Designing a nanobody against a chagasin domain protein

The target is a proteinase inhibitor I42 chagasin domain-containing protein from Bacillales, possibly just one domain of it. Its site spans strands, loops and short helices.

The target's sequence is: MQQVGLESNGQMLTLQVQKQLEILLPSNPTTGYMWVEIHKGDMKFFRLDSSDIITDGSIEQYGKGGHQRWLITSISPGQSDILFRYQQPWDDTTIDQTFQLTVVVSV

The binder, a nanobody, starts as: QVQLQESGGGLVQAGGSLRLSCAASGSLSNLIFMGWYRQAPGKEREFVATIYSGGSTAYADSVKGRFTISRDNAKNTVYLQMNSLKPEDTAVYYCAVFKRETLWGGEEYMYWGQGTQVTVSS

In silico complex, binder last:
Amino acid sequence: MQQVGLESNGQMLTLQVQKQLEILLPSNPTTGYMWVEIHKGDMKFFRLDSSDIITDGSIEQYGKGGHQRWLITSISPGQSDILFRYQQPWDDTTIDQTFQLTVVVSV
Amino acid sequence: QVQLQESGGGLVQAGGSLRLSCAASGSLSNLIFMGWYRQAPGKEREFVATIYSGGSTAYADSVKGRFTISRDNAKNTVYLQMNSLKPEDTAVYYCAVFKRETLWGGEEYMYWGQGTQVTVSS
């Protein structure tokens, strides 16, 4: 399983078919902000295995809440872009940050 | 489509309690979260609390320790228990649902209820 975070923003990633990709992005739900899935690539190339919000126990210890996690499996060769935006989900004028990842799936 | 019906608002004295309910009808397949937001006159709508499909909860700092969100999955209903109410909590409270159109991550949609008035008198 390959893991990426904010450090992979704007990058290109190569996966073989039948490999898992974990995307783990910081998310502070106490602010009402979350990563909104603008573009998740072509469903022919990926299967979404799970999508969760993860908190680390005591909020006082971290102060920010947690992470949003996506687990995706490559299923056929091709190229697809993933684009998420960190915003209030109801208000596209509140975009704080973007995450973009180009994923190339090869045999 | 999702339709949301809030109930439980009203007038209460400071220090009192109220319990809000929000019943969702329609499809909640691919749910991301259910939650509560509020809007006081002349102010922007603000986050209060959410409960995610996996059960994790989040609260605005202004309500932490006083409000509790919970969900009855069998009834597709979310609750907001509001304790130690203050005049500053006076607002219209909106239930919200955020979900995907399809399991494979189609477009995400935010659905809103009509709102229920909560008034906290000093």

Residues are numbered sequentially along each chain, without an antibody scheme. The target's site offers nonpolar surface at P29, M34, V36, M43, F46, I53, P89 and W90, and charges at E37 and K40. All structures and binding outcomes here are computational estimates, and none has been measured. Each candidate carries mutations made to the incumbent, the best binder so far.

1. What happens with F33->I in CDR1 and G106->Y in CDR3? The binder's F33 rests against target M34 and P89, and its G106 makes a backbone hydrogen bond to target K40. The pair is expected to hurt, so the starting design stays. No reliable bound arrangement emerges, leaving no contacts to inspect. Losing an aromatic ring could matter, as could replacing a flexible glycine with a bulky residue.

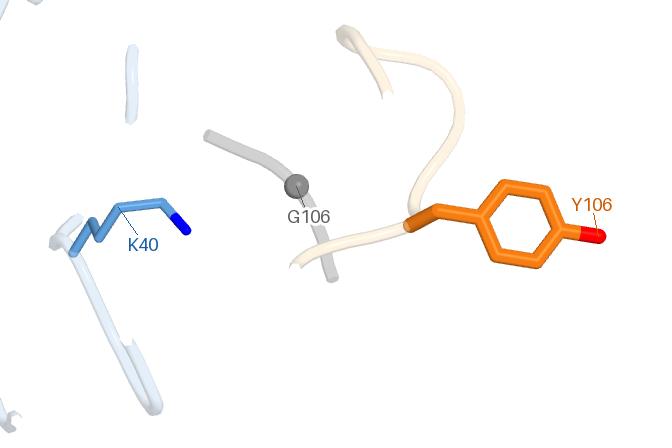
G106->Y near target K40, with the candidate laid onto the earlier pose; close-ups show old side chains in gray, new ones in orange and target residues in blue. Only one of the repeated predictions is pictured each time, with dashes for its possible hydrogen bonds; a bond that most other predictions lack is treated as absent in the text.

2. What about S53->T in CDR2 with M110->F in CDR3? The binder's S53 has no steady partner, while its M110 lies against target P89 and W90. This candidate is predicted to bind more tightly and becomes the incumbent. F110 keeps both partners, and T53 just grazes target S51. Binder D61 gains contact with target T30, while binder F33 loses target P89. A flat ring plausibly suits proline and tryptophan better than flexible methionine does, though neither mutation is tested alone.

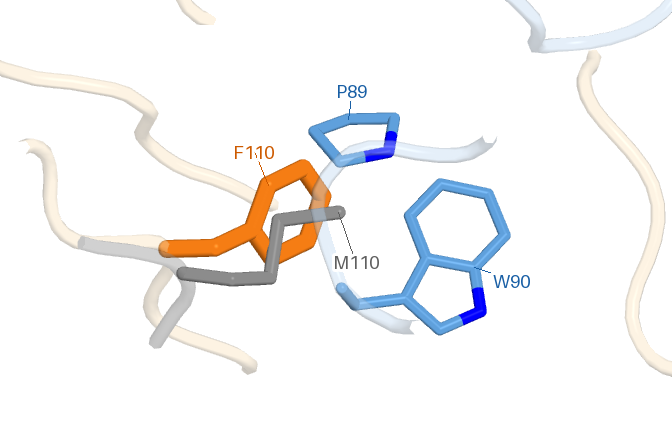
M110->F beside target P89 and W90.

3. What does an added hydroxyl do in F98->Y? This CDR3 phenylalanine touches target M34, V36 and P89. The mutation is computed to be unfavorable and is dropped. Y98 keeps M34 and P89 but loses V36, and a backbone hydrogen bond from binder T57 to target T55 disappears. The hydroxyl probably fits poorly among these nonpolar side chains.

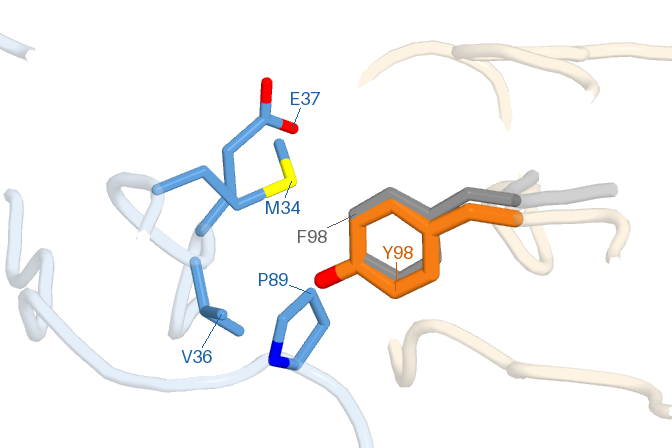
F98->Y among target M34, V36, E37 and P89.

4. How does Y59->G fare in CDR2? The tyrosine only brushes target T30. Removing its side chain is predicted to diminish binding, and the incumbent stands. G59 still brushes T30, but binder S56 loses its contact with target I53, and binder T57 its backbone hydrogen bond to target T55. The tyrosine may support the shape of CDR2, which glycine would loosen.

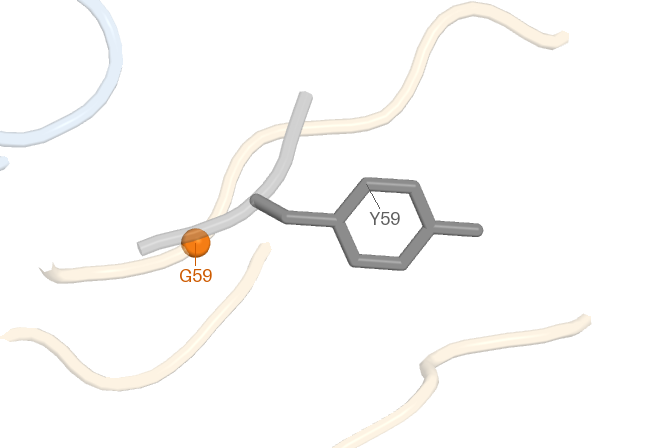
Y59->G, with no target residue close enough to draw.

5. What follows from Y52->T, also in CDR2? The binder's tyrosine leans on target D52 and I53. The candidate is predicted to bind much more weakly and is set aside. It cannot be placed confidently on the target. Perhaps a short, branched side chain fails to reach the surface that the ring covers.

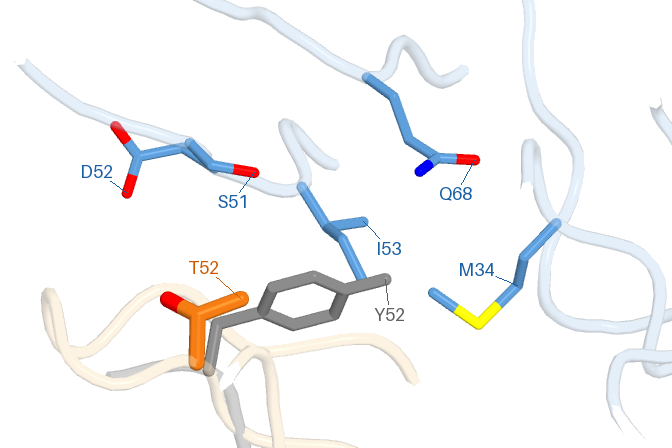
Y52->T with target M34, S51, D52, I53 and Q68.

6. How does the interface respond to F110->Y? The phenylalanine sits against target P89 and W90. This mutation is expected to hurt badly, so F110 stays. No trustworthy complex is obtained. Since the only addition is a hydroxyl, the ring's tip may lack room or a partner for a polar group.

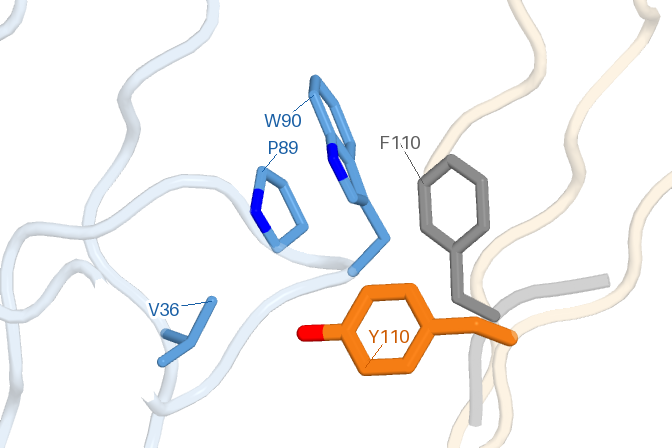
F110->Y beside target V36, P89 and W90.

7. What if the CDR2 tyrosine becomes a small nonpolar residue, Y52->V? In the incumbent it contacts target D52 and I53. The change is computed to be strongly unfavorable and is discarded. As with threonine, the binder finds no convincing placement. The two replacements share a shape but differ in polarity, which points to short reach or branching near the backbone as the likely trouble.

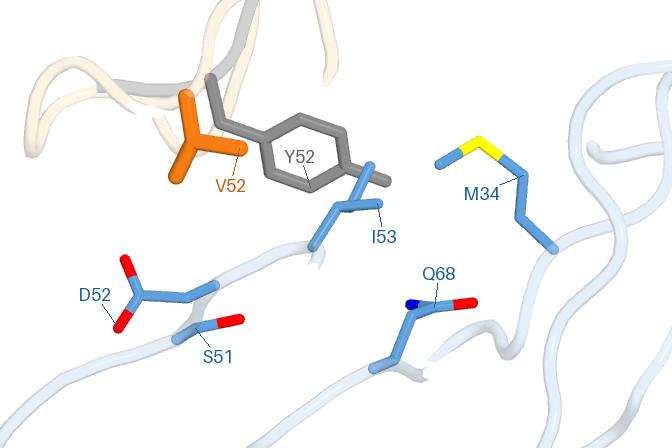
Y52->V with target M34, S51, D52, I53 and Q68.

8. What do E108->K and Y109->K do in CDR3? The binder's E108 touches target E37 and hydrogen bonds to its backbone, bringing two negative charges close; binder Y109 has no lasting contact. The pair is predicted to boost binding, and both mutations are carried forward. K108 keeps the contact and the bond and adds target V36, while K109 has no steady partner. Binder T57 loses its backbone bond to target T55. Relief of charge repulsion is a plausible explanation, although the two mutations cannot be separated.

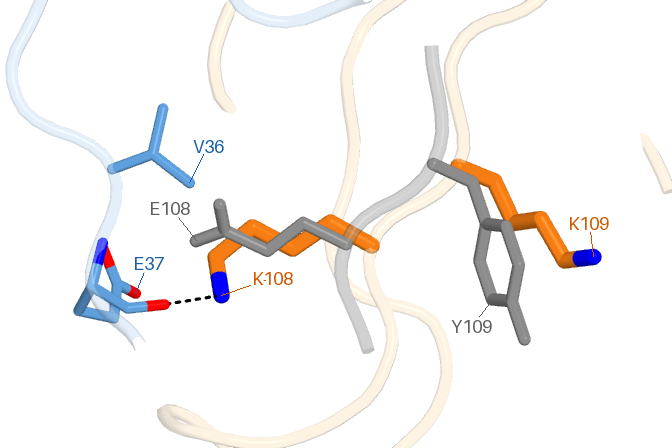
E108->K and Y109->K with target V36 and E37.

9. Where does K108->Q lead? The lysine lies along target V36 and E37 and bonds to the E37 backbone. Glutamine is expected to help, and this candidate takes over as incumbent. Q108 retains those interactions and adds another hydrogen bond to E37, although binder W104 loses contact with that target residue. A neutral amide can both donate and accept hydrogen bonds, which may count for more here than an opposite charge.

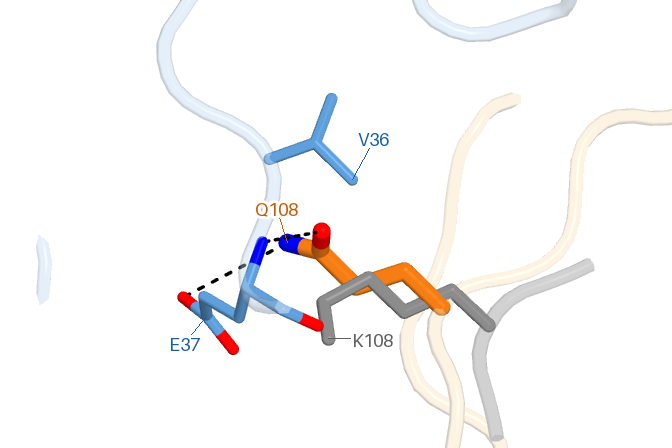
K108->Q beside target V36 and E37.

10. How do Q108->H and F110->V fare together? The glutamine touches target V36 and bonds to target E37, and the phenylalanine meets target P89 and W90. Binding is predicted to diminish sharply, so neither is kept. H108 holds the E37 backbone bond but loses the other bond and V36, while V110 still reaches both partners. Binder F47 and S56 gain contact with target P29 and I53, respectively. Poorer hydrogen bonding, a smaller nonpolar surface or both may be responsible.

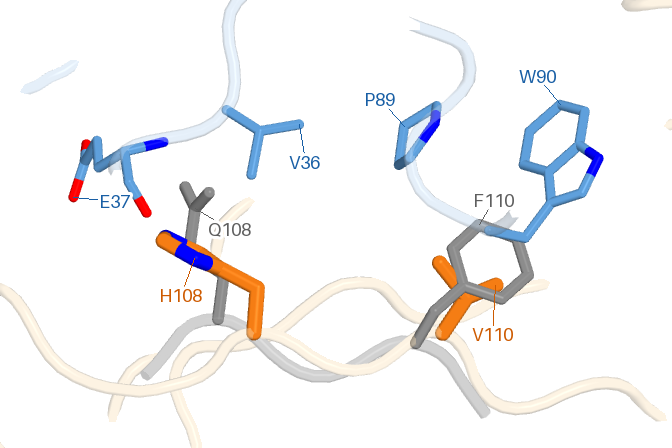
Q108->H and F110->V with target V36, E37, P89 and W90.

11. What does a long, charged side chain do in Y52->R? The incumbent's tyrosine rests on target I53. Arginine is expected to hurt greatly and is not adopted. The model offers no dependable bound arrangement. Arginine has ample reach, so the difficulty may be a charge placed against nonpolar surface.

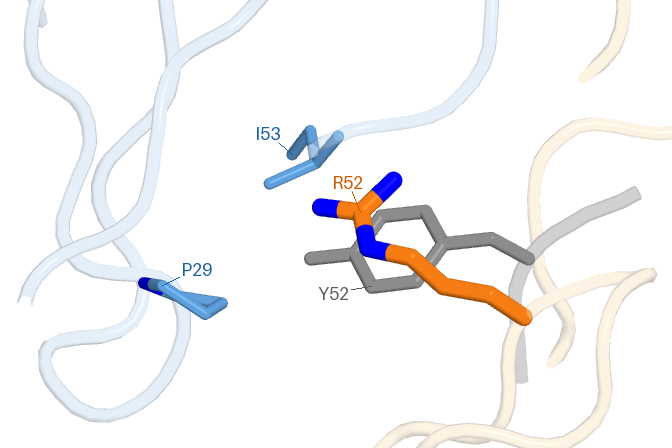
Y52->R near target P29 and I53.

12. What comes of R100->G with T102->S in CDR3? The arginine forms a salt bridge with target E37 and a hydrogen bond to target S51, while lying near the target's positive K40. The threonine skims target M43. This combination is computed to be highly unfavorable, and the incumbent remains. G100 has no steady contact and the binder shifts, with S102 bonding to target E37 and touching target H39. Binder Y52, S56 and L103 pick up target D52, I53 and I82, respectively. These gains may be too little to replace the arginine's anchoring.

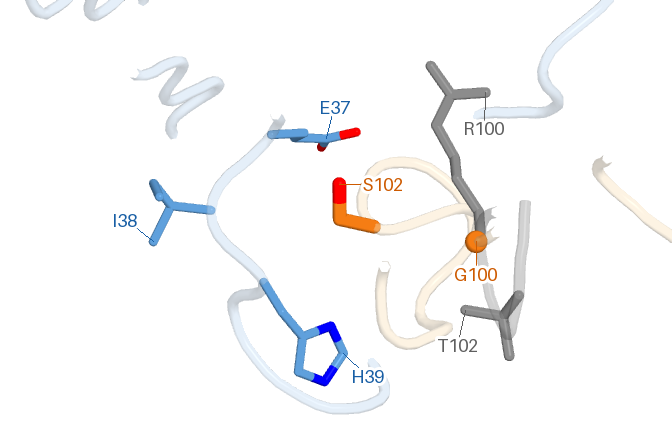
R100->G and T102->S with target E37, I38 and H39, the old binder laid onto the new pose.

13. And Q108->Y with F110->D? The glutamine engages target V36 and E37, and the phenylalanine covers target P89 and W90. The candidate is predicted to bind far more weakly and goes no further. Its position on the target is too uncertain to assign contacts. Aspartate would bring charge to a nonpolar patch, and tyrosine may not reproduce the amide's bonds; either could contribute.

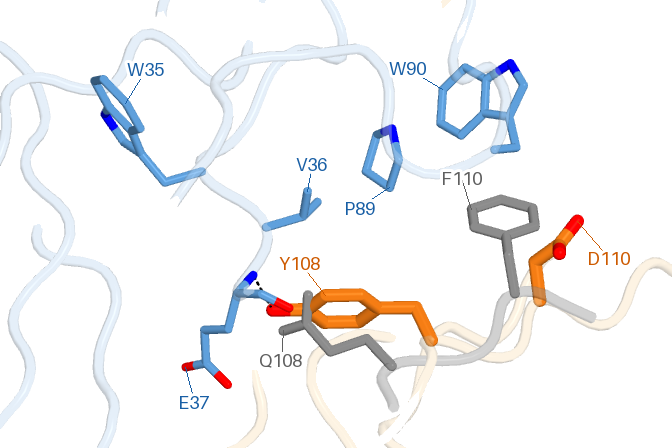
Q108->Y and F110->D with target W35, V36, E37, P89 and W90.

14. What is the effect of S56->M in CDR2? The serine makes only glancing contact with target I53 and T55. Predicted binding is essentially unchanged, so the incumbent keeps its place. M56 settles against target P29 and I53, while binder W104 loses target I72. The gain and loss may offset each other, or the added contact may simply be worth little.

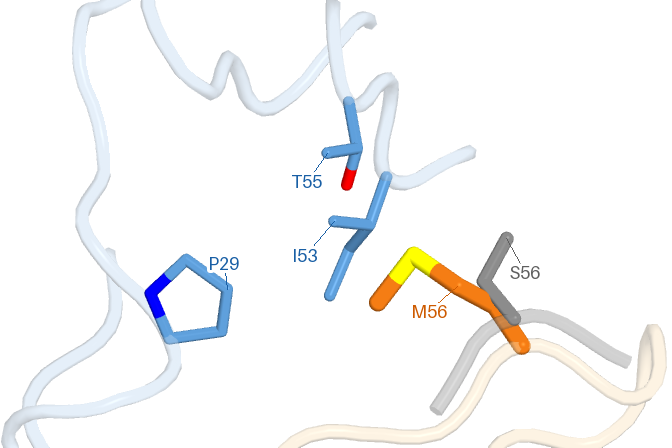
S56->M near target P29, I53 and T55.

15. How do G106->E and F110->L play out? The glycine's backbone bonds to target K40, and the phenylalanine contacts target P89 and W90. Together they are expected to hurt severely, and both are dropped. E106 loses the bond and only grazes target E37, K40 and M43, while L110 keeps W90 but loses P89. Glycine may permit a backbone shape needed for that bond, and leucine may cover the patch less fully.

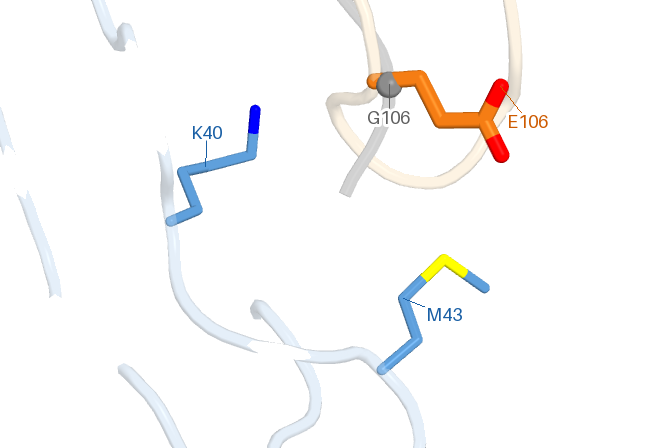
G106->E near target K40 and M43.

16. What does an amide do in Y52->Q? The tyrosine's partner is target I53. The mutation is computed to be roughly neutral, and Y52 is retained. Q52 still touches I53 and adds a hydrogen bond to its backbone, while binder W104 gains a backbone bond to target K40. A ring thus seems dispensable in this incumbent: unlike threonine, valine or arginine, glutamine is both fairly long and uncharged.

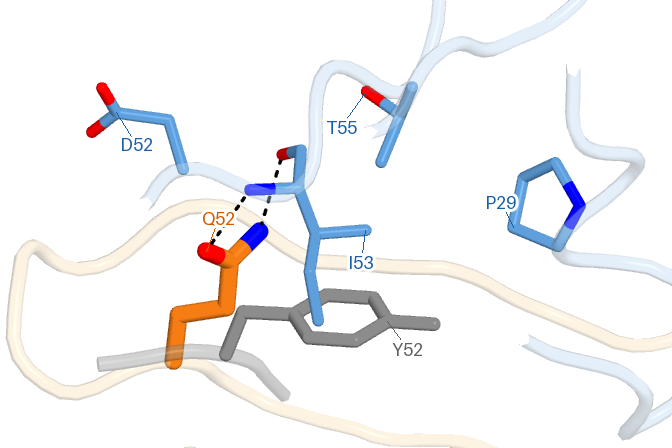
Y52->Q with target P29, D52, I53 and T55.

17. What happens when A58->L in CDR2 accompanies R100->G? The alanine touches target P29, and the arginine bonds with target E37 and S51. The pair is predicted to diminish binding greatly and is rejected. L58 reaches target P29 and T30, G100 has no stable partner, and the binder shifts. Binder L103 gains target E37, while binder F47 loses target G32. Both candidates lacking R100 move, suggesting an anchoring role, though its loss is never tested alone.

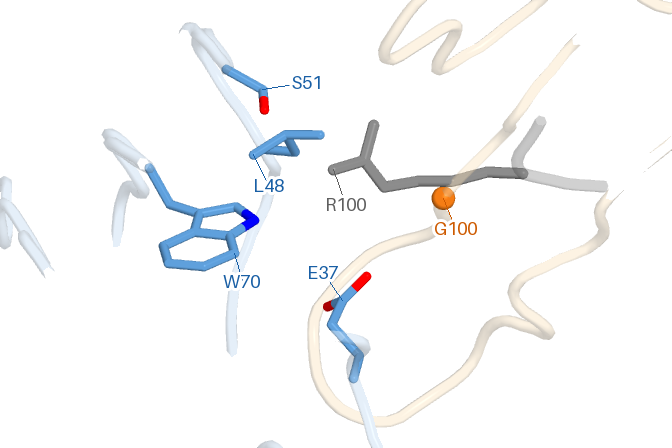
R100->G with target E37, L48, S51 and W70.

18. What about F98->Y with G106->A? The phenylalanine lies against target M34, V36 and P89, and the glycine's backbone bonds to target K40. This candidate is predicted to bind more weakly, leaving the incumbent in place. Y98 again loses V36 and A106 makes no steady contact, although binder S56 now bonds to target D52 and touches target I53. Because F98->Y is computed to be unfavorable alone, alanine's share is unclear.

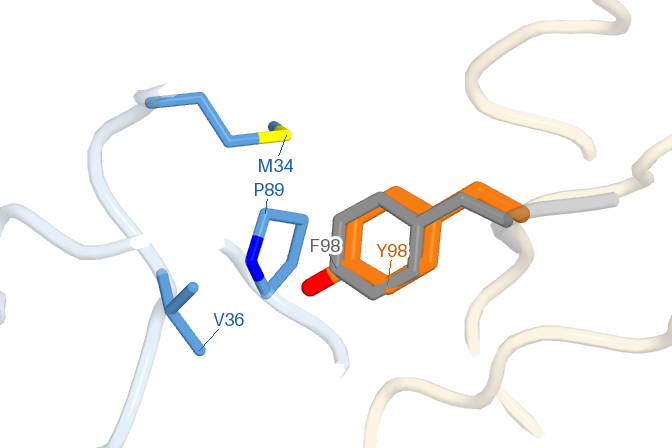
F98->Y beside target M34, V36 and P89.

The best design overall is candidate 9, carrying S53->T, E108->Q, Y109->K and M110->F relative to the start. It is predicted to bind much more tightly than the starting nanobody, with moderate confidence in the modelled interface.

Its sequence is: QVQLQESGGGLVQAGGSLRLSCAASGSLSNLIFMGWYRQAPGKEREFVATIYTGGSTAYADSVKGRFTISRDNAKNTVYLQMNSLKPEDTAVYYCAVFKRETLWGGEQKFYWGQGTQVTVSS

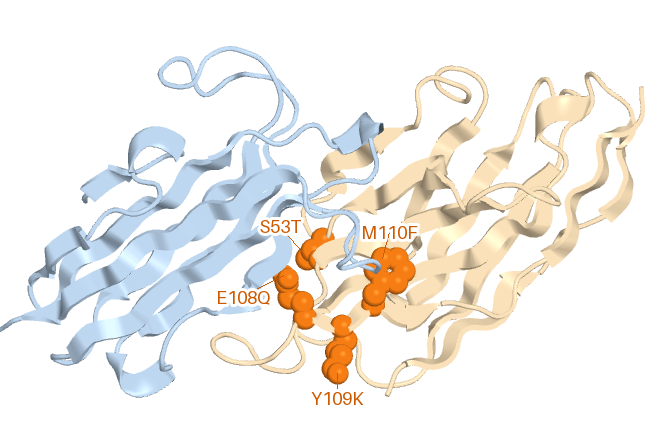
The final complex, with the target pale blue, the binder pale orange and side chains that differ from the start as orange spheres.

What, then, does this target want from a binder? The predictions favor phenylalanine at binder positions 98 and 110, over the target's M34, V36, P89 and W90. Around target E37 they favor the binder's Q108 amide and, on evidence from paired mutations, its R100 salt bridge, with binder G106 bonding to target K40. Binder position 52 suits an uncharged residue that reaches target I53, either tyrosine or glutamine.

Other modelled contacts are never tested singly. The binder's Y37 and W112 meet target W90, its F33 target M34, its A58 target P29, and its F47 target T30 to G32. Its W104 lies among target K40, M43, F46, L48 and I72.

The predictions disfavor tyrosine at binder positions 98 and 110, short branched residues or arginine at 52, and glycine at 59. Candidates that replace R100 or G106, or put valine, leucine or aspartate at 110, are also expected to bind more weakly, although each carries a second mutation that may share the blame.